Designing an antibody Fv against the UPF0102 protein BLM37_03420

The target was BLM37_03420, a UPF0102 protein from an unclassified Candidatus Gracilibacteria bacterium, or possibly one domain of it. Its sequence was: MANISKNIGDVGEDIAARFLESKGYEILEKNFRVRGGEIDLIAKKEEKYFFVEVKFRKNSDFSHPLELFDFRKAKPFMRTFFEYISEKNIDEDDCQIDLIGILPTESGYRIFHKKSVEIDFENLHL

The site combined a helix face, from V11 to K23, with the strands and loop spanning T105 to I111. Nearby lay the target's G24 and K30.

The starting binder was an Fv with these chains: VH: EVQLVESGGNLVQPGGSLRLSCEVSGFTLGDYHDSWVRQAPGQGLEWLSIIFDGGNKPYAESVKDRFTISRPDSKNTLYLQMNSLRAEDTGTYFCARADVELLLAMDVWGQGTTVTVSS VL: DIQMTQSPSSLSASVGDRVTITCQASQDVRIFLNWYQQKPGKAPKLLIYGASNLYTGVSSKFSGSGSGTHFTLTISSLQPEDIATYYCQQDYSKTVSFGGGTKVEIK

The two are predicted to dock like this:
């Protein structure tokens, strides 16, 4: 079974980007960074903007990838989100936050797309 | 047992047009990402176009603006409309299904249909 | 566009030999490199996807390795049924490209 190594780069974002493109999304940014945060993918489809966290699981872990969402990244993620939409003058109502989980298996890479992830802003102390 | 069967290959004159069909039968195990690949006699494989489930349709530069890939809403037939045909378009045309879980590798292929462009 | 260069263009080997075919990409394609086998008069068959993953049902005599711009396909013990042309193919970019092929024969 194939594993992504650090030496071949972070392929998980590339897999997620190709999956989204196959579903009609336009990839706007990969690894968009600001001071104190980053977002793995930013995409657009039908005038809506998608801010995507990508999780790649090792092949020995059979847990559902979405159960492995790392909430420790929520504050940096939301900081980056608000900076991007402010910079690009994008209405928050046109935005959606998604999670893509990738699980390598013996028959291929299973890809799970969780749409419209809710993040509790009151607990982030932005 | 998903099968792809191409049809519509024929002898045509340069400048002519031809439409190829690819019929899908059996069960489909993946997303609907369908591709056309051709092979000139004695030559290697040349990718032409893919239609993604989301509707995006990239083309190889060699056929851009002359060929059009389409898949009507029924989703069981893939088409390749070929216009302004040239002698170098002669070859065997395969349809193939790309699977996103295999990183878009083409795991199911038809047996091909032959197009000859000759004056 | 990403150019794929295969070498050798042809080779002849004895039954039981280990055979190695190489594929060079003009740009970094990460691991998005596939290998196909095509026998005369037949459609291609997928062997390896994502540089090193063996497709379901393919013999473990086939293995793939590499990343970035340099990739190999290895046949651990060549048999008569392995007479074919082998193609690498990248799908990292939006436009797909194949290598020129490597014809493998038994001497």
């Amino acid at each position: 079974m194939a594993n992504i190594s650090k030496n071949i780069g972070d392929v998980g974002e590339d897999i997620a980007a190709r999956f989204l493109e196959s579903k009609g999304y336009e990839i706007l940014e990969k690894n968009f960074r600001v001071r104190g945060g980053e977002i793995d993918l930013i995409a657009k489809k039908e005038e809506k903007y998608f801010f995507v966290e990508v999780k790649f699981r090792k092949n020995s872990d059979f847990s559902h990838p979405l159960e492995l969402f790392d909430f420790r990244k929520a504050k940096p993620f939301m900081r980056t989100f608000f900076e991007y939409i402010s910079e690009k003058n994008i209405d928050e109502d046109d935005c959606q936050i998604d999670l893509i989980g990738i699980l390598p298996t013996e028959s291929g890479y299973r890809i799970f797309h969780k749409k419209s992830v809710e993040i509790d802003f009151e607990n982030l102390h932005l | 047992e998903v099968q792809l069967v191409e049809s519509g290959g024929n002898l045509v004159q340069p400048g002519g047009s031809l439409r190829l069909s690819c019929e899908v039968s059996g069960f489909t195990l993946g997303d609907y990402h369908d591709s056309w690949v051709r092979q000139a006699p004695g030559q290697g494989l040349e990718w032409l176009s893919i239609i993604f489930d989301g509707g995006n349709k990239p083309y190889a530069e060699s056929v851009k603006d002359r060929f059009t890939i389409s898949r009507p809403d029924s989703k069981n037939t893939l088409y390749l409309q070929m216009n302004s045909l040239r002698a170098e378009d002669t070859g065997t045309y395969f349809c193939a299904r790309a699977d996103v879980e295999l990183l878009l590798a083409m795991d199911v292929w038809g047996q091909g249909t032959t197009v000859t462009v000759s004056s | 566009d990403i150019q794929m260069t295969q070498s050798p263009s042809s080779l002849s080997a004895s039954v039981g030999d280990r055979v190695t075919i190489t594929c060079q990409a003009s740009q970094d394609v990460r691991i998005f490199l596939n290998w196909y086998q095509q026998k005369p008069g037949k459609a291609p068959k997928l062997l390896i996807y994502g540089a090193s993953n063996l497709y379901t049902g393919v013999s473990s005599k086939f293995s793939g390795s590499g990343s970035g711009t340099h990739f190999t396909l290895t046949i651990s013990s060549l048999q008569p049924e392995d007479i074919a042309t082998y193609y690498c193919q990248q799908d990292y970019s939006k436009t797909v490209s194949f290598g020129g092929g490597t014809k493998v024969e038994i001497k």

Residues are numbered sequentially along each chain. Binder residues carry the label VH or VL, and unlabelled ones belong to the target. No binder here was made or assayed, and all structures and outcomes were computed. Each mutant was built on the incumbent, the best design up to that point, and compared with it.

Our calculations indicated that VL I31T strongly disfavored complex formation. VL I31, in CDR-L1, had rested against V11 on the helix, and the mutant could not be placed reliably on the target. Threonine is smaller and more polar than isoleucine, so it probably made a poor cover for that hydrophobic spot.

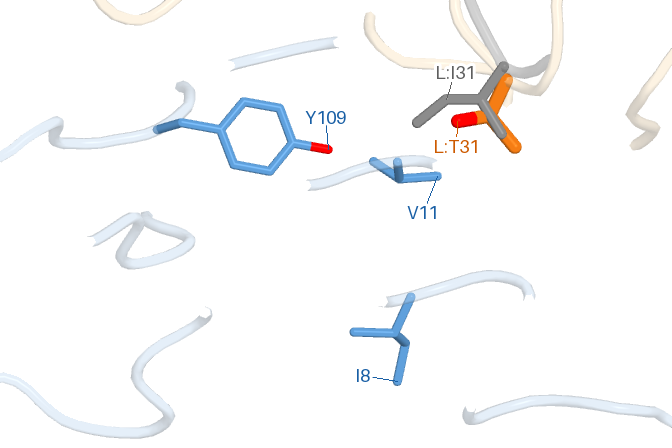
VL I31T is shown near I8, V11 and Y109, with the old side chain gray, the new one orange and target residues blue. Here and below, any dashes link polar atoms that lie close in one sampled model; the description keeps to bonds found in a majority of the models.

If VL I31F with VL D91G were tested, the mutant was expected to come out behind the incumbent. The phenylalanine kept the V11 contact and also reached Y109, while VL position 91, in CDR-L3, only grazed R18 before and after. These contacts did not explain the decline, and either mutation could have caused it.

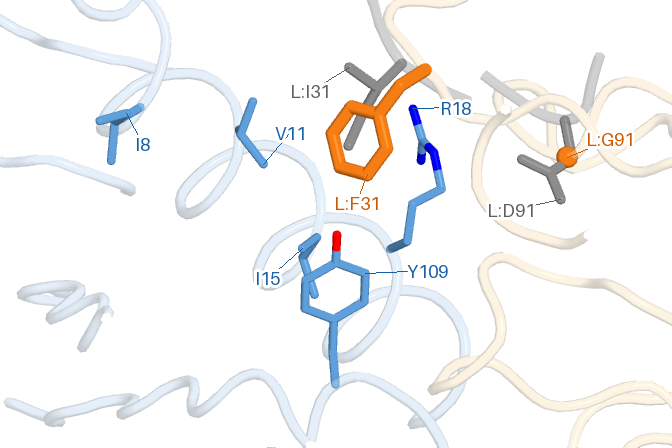
VL I31F and VL D91G are shown with I8, V11, I15, R18 and Y109.

Under VH D31N and VL D91L, the predicted interaction was essentially undisturbed, and the incumbent stayed. Removing the charge from VH D31, in CDR-H1, broke its salt bridge with K23, while VL L91 gained a hydrogen bond from its backbone to R18. Either the two effects cancelled or neither mattered much.

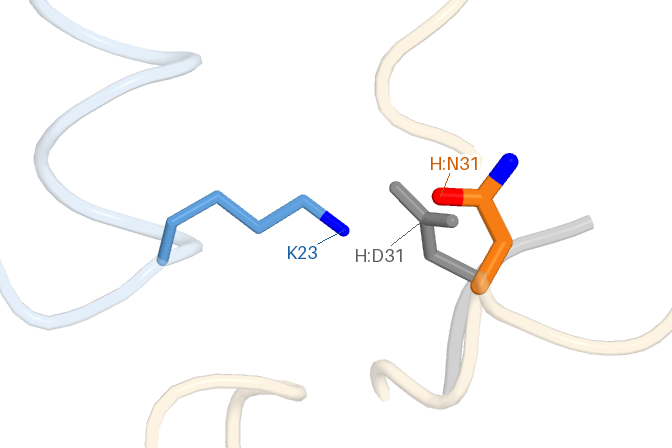
VH D31N is shown beside K23.

The mutant carrying VH D53S and VH E101N showed a predicted gain in affinity and became the incumbent. In CDR-H2, the salt bridge from VH D53 to K23 gave way to light contact with S22 and K23. In CDR-H3, VH N101 lost the glutamate's packing and salt bridge with R110, but still lay against Y109 and shared a backbone hydrogen bond with it. Elsewhere, VH D31 lost its bridge to K23, and VL R30 came close to the like charge of K30.

The contacts alone did not account for this gain, and neither mutation could be credited separately. Exposed salt bridges often repay little of the cost of stripping water from their charges, which may be why these were dispensable.

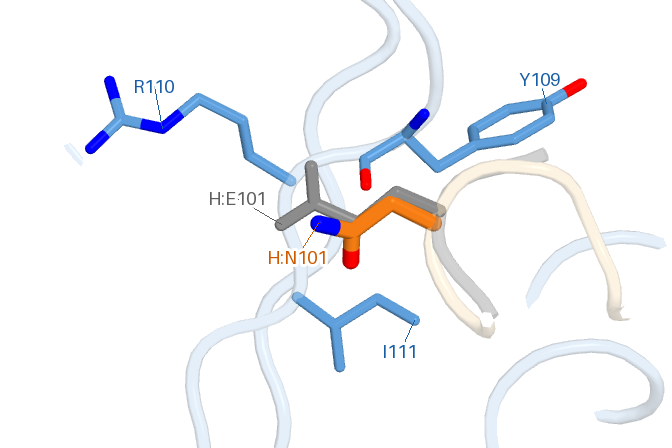
VH E101N is shown with Y109, R110 and I111.

The model said that VH F52Y strengthened the interface, and this mutant took over as incumbent. The CDR-H2 phenylalanine had packed against S22. Tyrosine kept that contact and added a hydrogen bond to R18, presumably through its hydroxyl. VH S53 also gained a hydrogen bond to K23, and the backbone of VL Y92 gained one to R18. The likely lesson was that a polar group can be added profitably where a partner lies within reach and the existing packing survives.

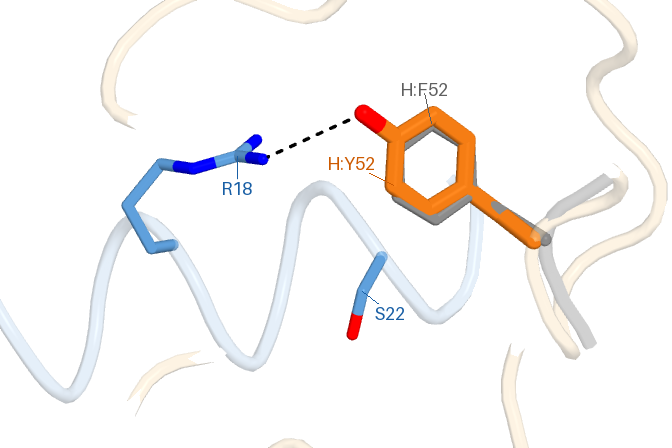
VH F52Y is shown with R18 and S22.

With VH L102Q and VL Y49S, the mutant likely ranked far below the incumbent as a binder. No dependable complex emerged. VH L102 had only brushed S107 and G108, whereas the framework residue VL Y49 had lain against G108 and Y109 and hydrogen bonded to the G108 backbone. Serine is too short to replace that ring, making it the stronger suspect, although the pair was never separated.

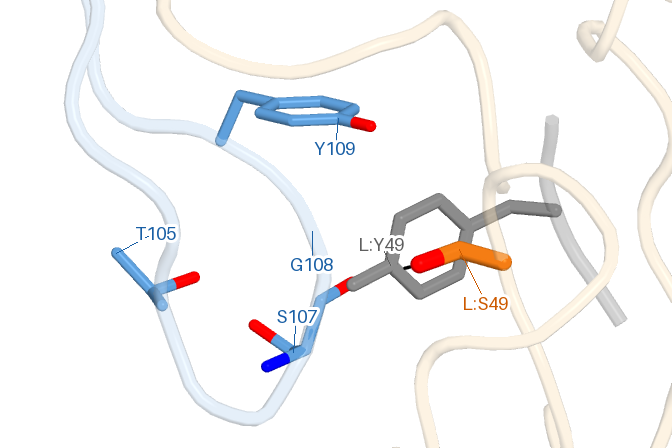
VL Y49S is shown with T105, S107, G108 and Y109.

For VH H33N with VH Y52Q, the calculations indicated less favorable complex formation. Both rings had pressed on S22, but the asparagine hardly reached it and the glutamine only skimmed E21 and S22. The hydrogen bonds to R18 from VH Y52 and the VL Y92 backbone also disappeared. Amides apparently could not replace the broad surfaces that the rings laid over this small helix residue.

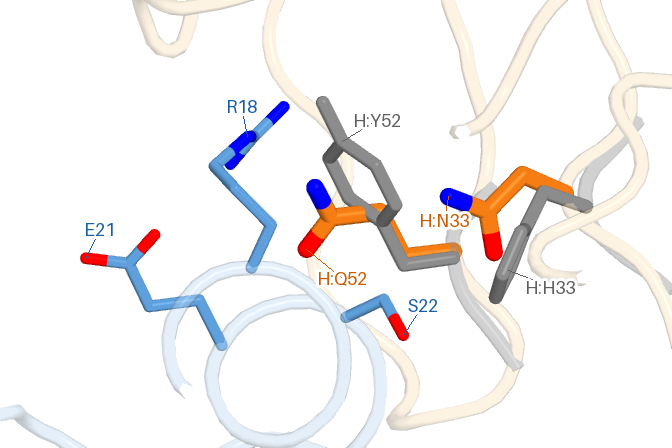
VH Y52Q and VH H33N are shown with R18, E21 and S22.

Were VL R30N put to the test, it was expected to trail the incumbent. The CDR-L1 arginine had packed against D14 and formed a salt bridge with it, despite sitting near K30. Asparagine escaped that repulsion, hydrogen bonded to D14 and touched K6, V11 and D14. VL I31 settled back onto V11 and VL Y92 engaged D14, while VH S53 lost its bond to K23. The new contacts did not compensate, which suggested that this particular charge pair was worth keeping.

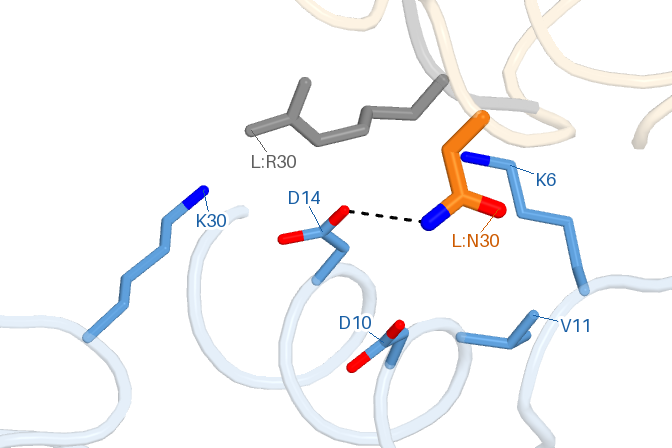
VL R30N is shown with K6, D10, V11, D14 and K30.

Owing to VH N101E and VL F32L, the modelled interaction was severely undermined. The mutant had no trustworthy binding mode. VH N101 had held Y109, and VL F32, in CDR-L1, had spread across D14, I15 and R18. Glutamate at VH 101 had allowed a complex in the starting design, so suspicion fell mainly on the leucine, which lacks the flat face needed to span that stretch of helix. The returning charge may have contributed too.

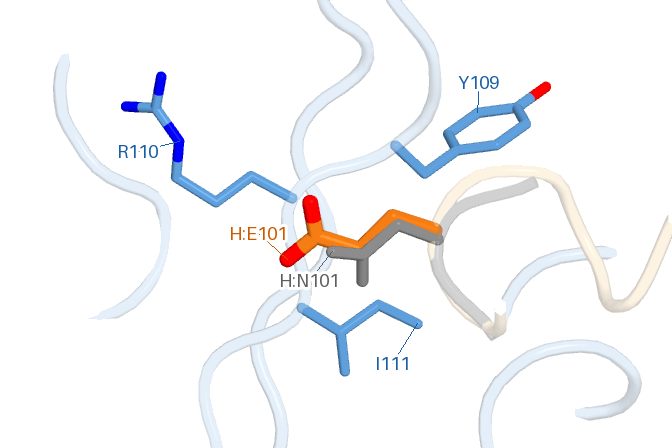
VH N101E is shown with Y109, R110 and I111.

The mutant with VH L104S and VL N53F, assessed against the target, showed a large predicted loss in affinity. Its position on the target was left uncertain. VH L104 had made only slight contact with R18 and S22, as had VL N53, in CDR-L2, with Y109, so lost contacts explained little. The leucine may have supported CDR-H3, or the new ring may have crowded Y109.

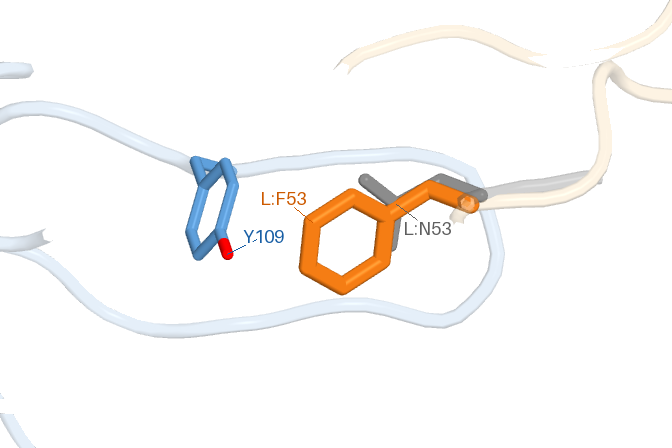
VL N53F is shown beside Y109.

According to the model, VH L104F left the strength of the interface about the same, and it was not carried forward. Phenylalanine packed against R18 and S22, which leucine had scarcely reached. The position evidently had room for a larger hydrophobic residue, but filling it brought no clear benefit.

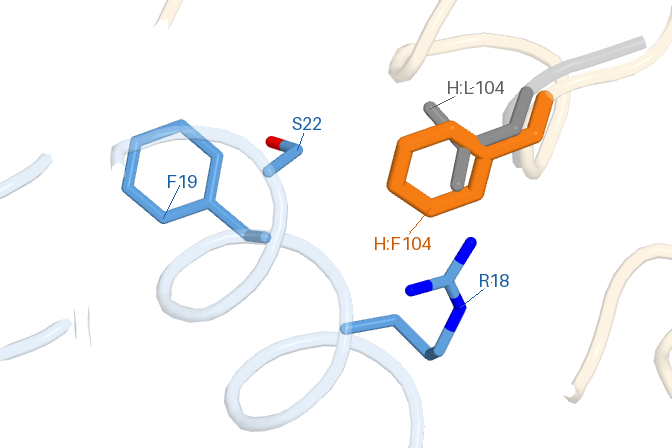
VH L104F is shown with R18, F19 and S22.

With VH G54L and VL D91K, the design was predicted to fall far below the incumbent. No credible complex was found. VH G54 had shared a backbone hydrogen bond with S22, and the backbone of VL D91 had by now acquired one to R18. Glycine permits tight turns and close approaches that leucine may have prevented, while lysine brought a positive charge near R18. Either could have been responsible.

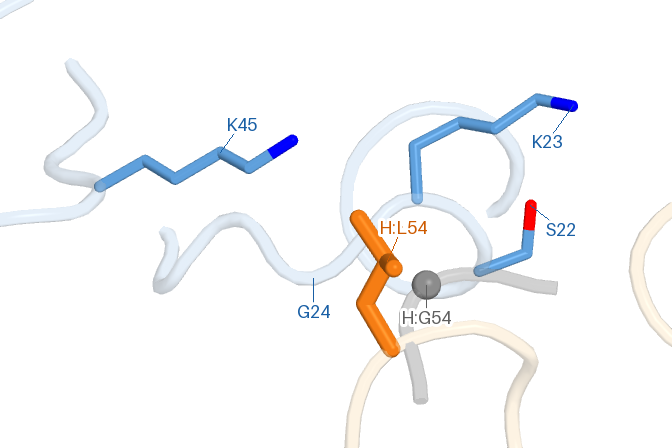
VH G54L is shown with S22, K23, G24 and K45.

Our calculations indicated that VH V100I with VL D91T favored complex formation, and the pair entered the incumbent. In CDR-H3, valine had packed against F19, and the longer isoleucine reached R18 as well. VL T91 kept the backbone hydrogen bond to R18, and the VL S93 backbone added another, although VH S53 lost its bond to K23. A closer fit around R18 plausibly explained the gain, but the share due to each mutation was unknown.

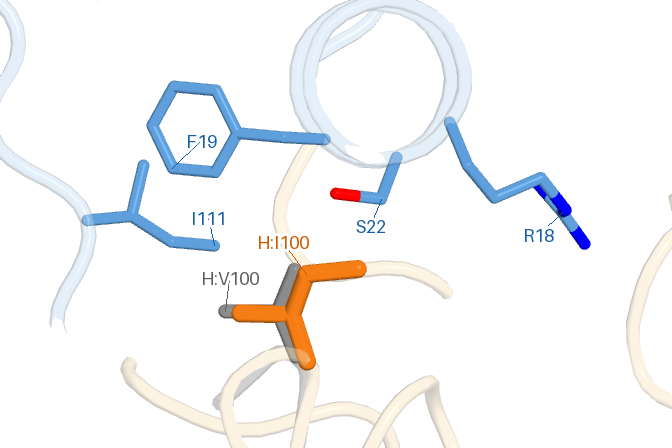
VH V100I is shown with R18, F19, S22 and I111.

If VH N101S with VL T91S were tested, it was expected to finish level with the incumbent, which was retained. VH S101 no longer packed against Y109, but the backbone hydrogen bonds from these positions to Y109 and R18 both survived. Such bonds need no particular side chain, which probably explained the tolerance.

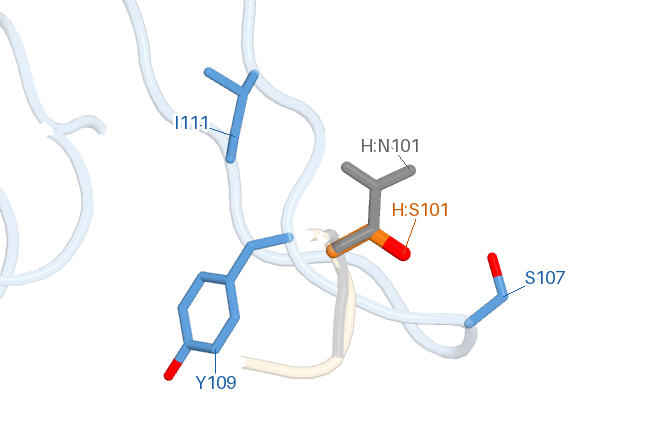
VH N101S is shown with S107, Y109 and I111.

With the introduction of VH L102R and VH L103R, the predicted interaction was badly undermined. The mutant could not be positioned with confidence. VH L102 had lain at the edge of the site, by S107 and G108, but VH L103 had nestled against I15 and Y109, where helix met strand. Burying a charge on that hydrophobic patch was probably costly. However, both mutants that altered VH L102 fared very poorly, so a role for it could not be excluded.

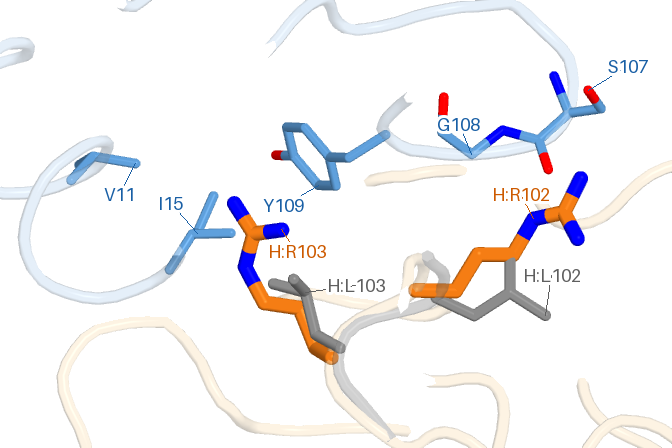
VH L103R and VH L102R, laid onto the earlier design's pose, are shown with V11, I15, S107, G108 and Y109.

The mutant bearing VH S53A and VH G54D showed a predicted loss in affinity. Alanine lacked the hydroxyl with which VH S53 had bonded to the S22 backbone. The aspartate gave up the glycine's backbone bond to S22, instead contacting K23 and G24 and hydrogen bonding to the G24 backbone. VH H33 and VH Y52 also stopped packing against S22, suggesting that CDR-H2 had shifted from its seat.

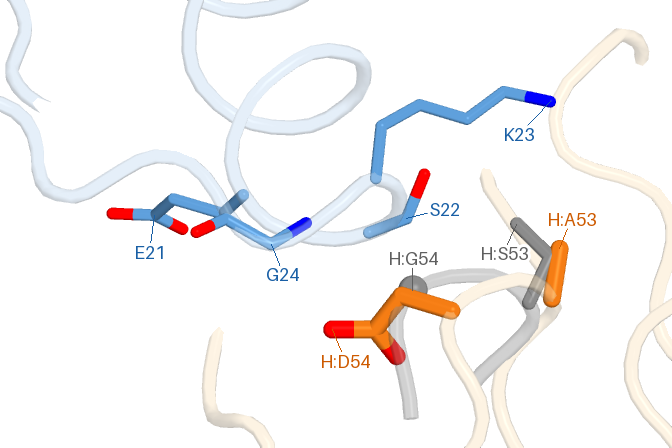
VH G54D and VH S53A are shown with E21, S22, K23 and G24.

The best design overall carried VH F52Y, D53S, V100I and E101N together with VL D91T. It was predicted to bind far better than the start, and its interface was modelled with confidence. Its sequence was: VH: EVQLVESGGNLVQPGGSLRLSCEVSGFTLGDYHDSWVRQAPGQGLEWLSIIYSGGNKPYAESVKDRFTISRPDSKNTLYLQMNSLRAEDTGTYFCARADINLLLAMDVWGQGTTVTVSS VL: DIQMTQSPSSLSASVGDRVTITCQASQDVRIFLNWYQQKPGKAPKLLIYGASNLYTGVSSKFSGSGSGTHFTLTISSLQPEDIATYYCQQTYSKTVSFGGGTKVEIK

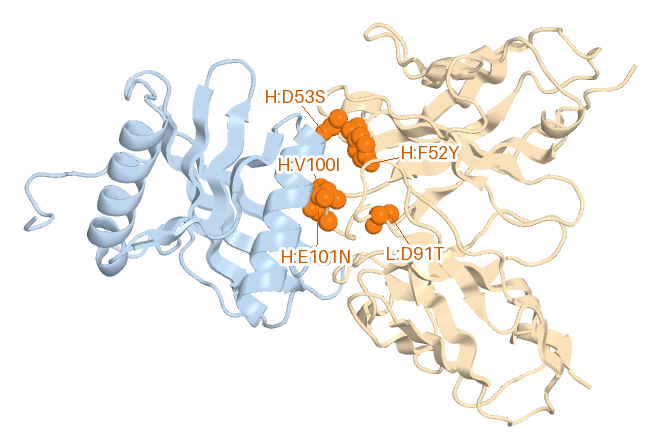
The whole final complex is shown with the target pale blue, the binder pale orange and the side chains that differ from the start as orange spheres.

For this target, the predictions favored hydrophobic cover over the helix and neighbouring strand: VL F32 across D14, I15 and R18, VH L103 on I15 and Y109, VH I100 on R18 and F19, and VL Y49 on G108 and Y109. They favored rings at VH 33 and 52 over S22, with serine and glycine at VH 53 and 54 to meet its backbone. R18 was best served by tyrosine at VH 52 and by the backbone of VL 91 to 93. Small neutral polar residues suited VL 91 and VH 101, and arginine at VL 30 suited D14, whereas salt bridges to K23 and R110 appeared unnecessary.

The predictions argued against threonine at VL 31 and asparagine at VL 30. On the less certain evidence of paired mutations, they also argued against shrinking the interface rings, replacing VH G54, making the CDR-H3 leucines polar or charged, and placing a positive charge beside R18.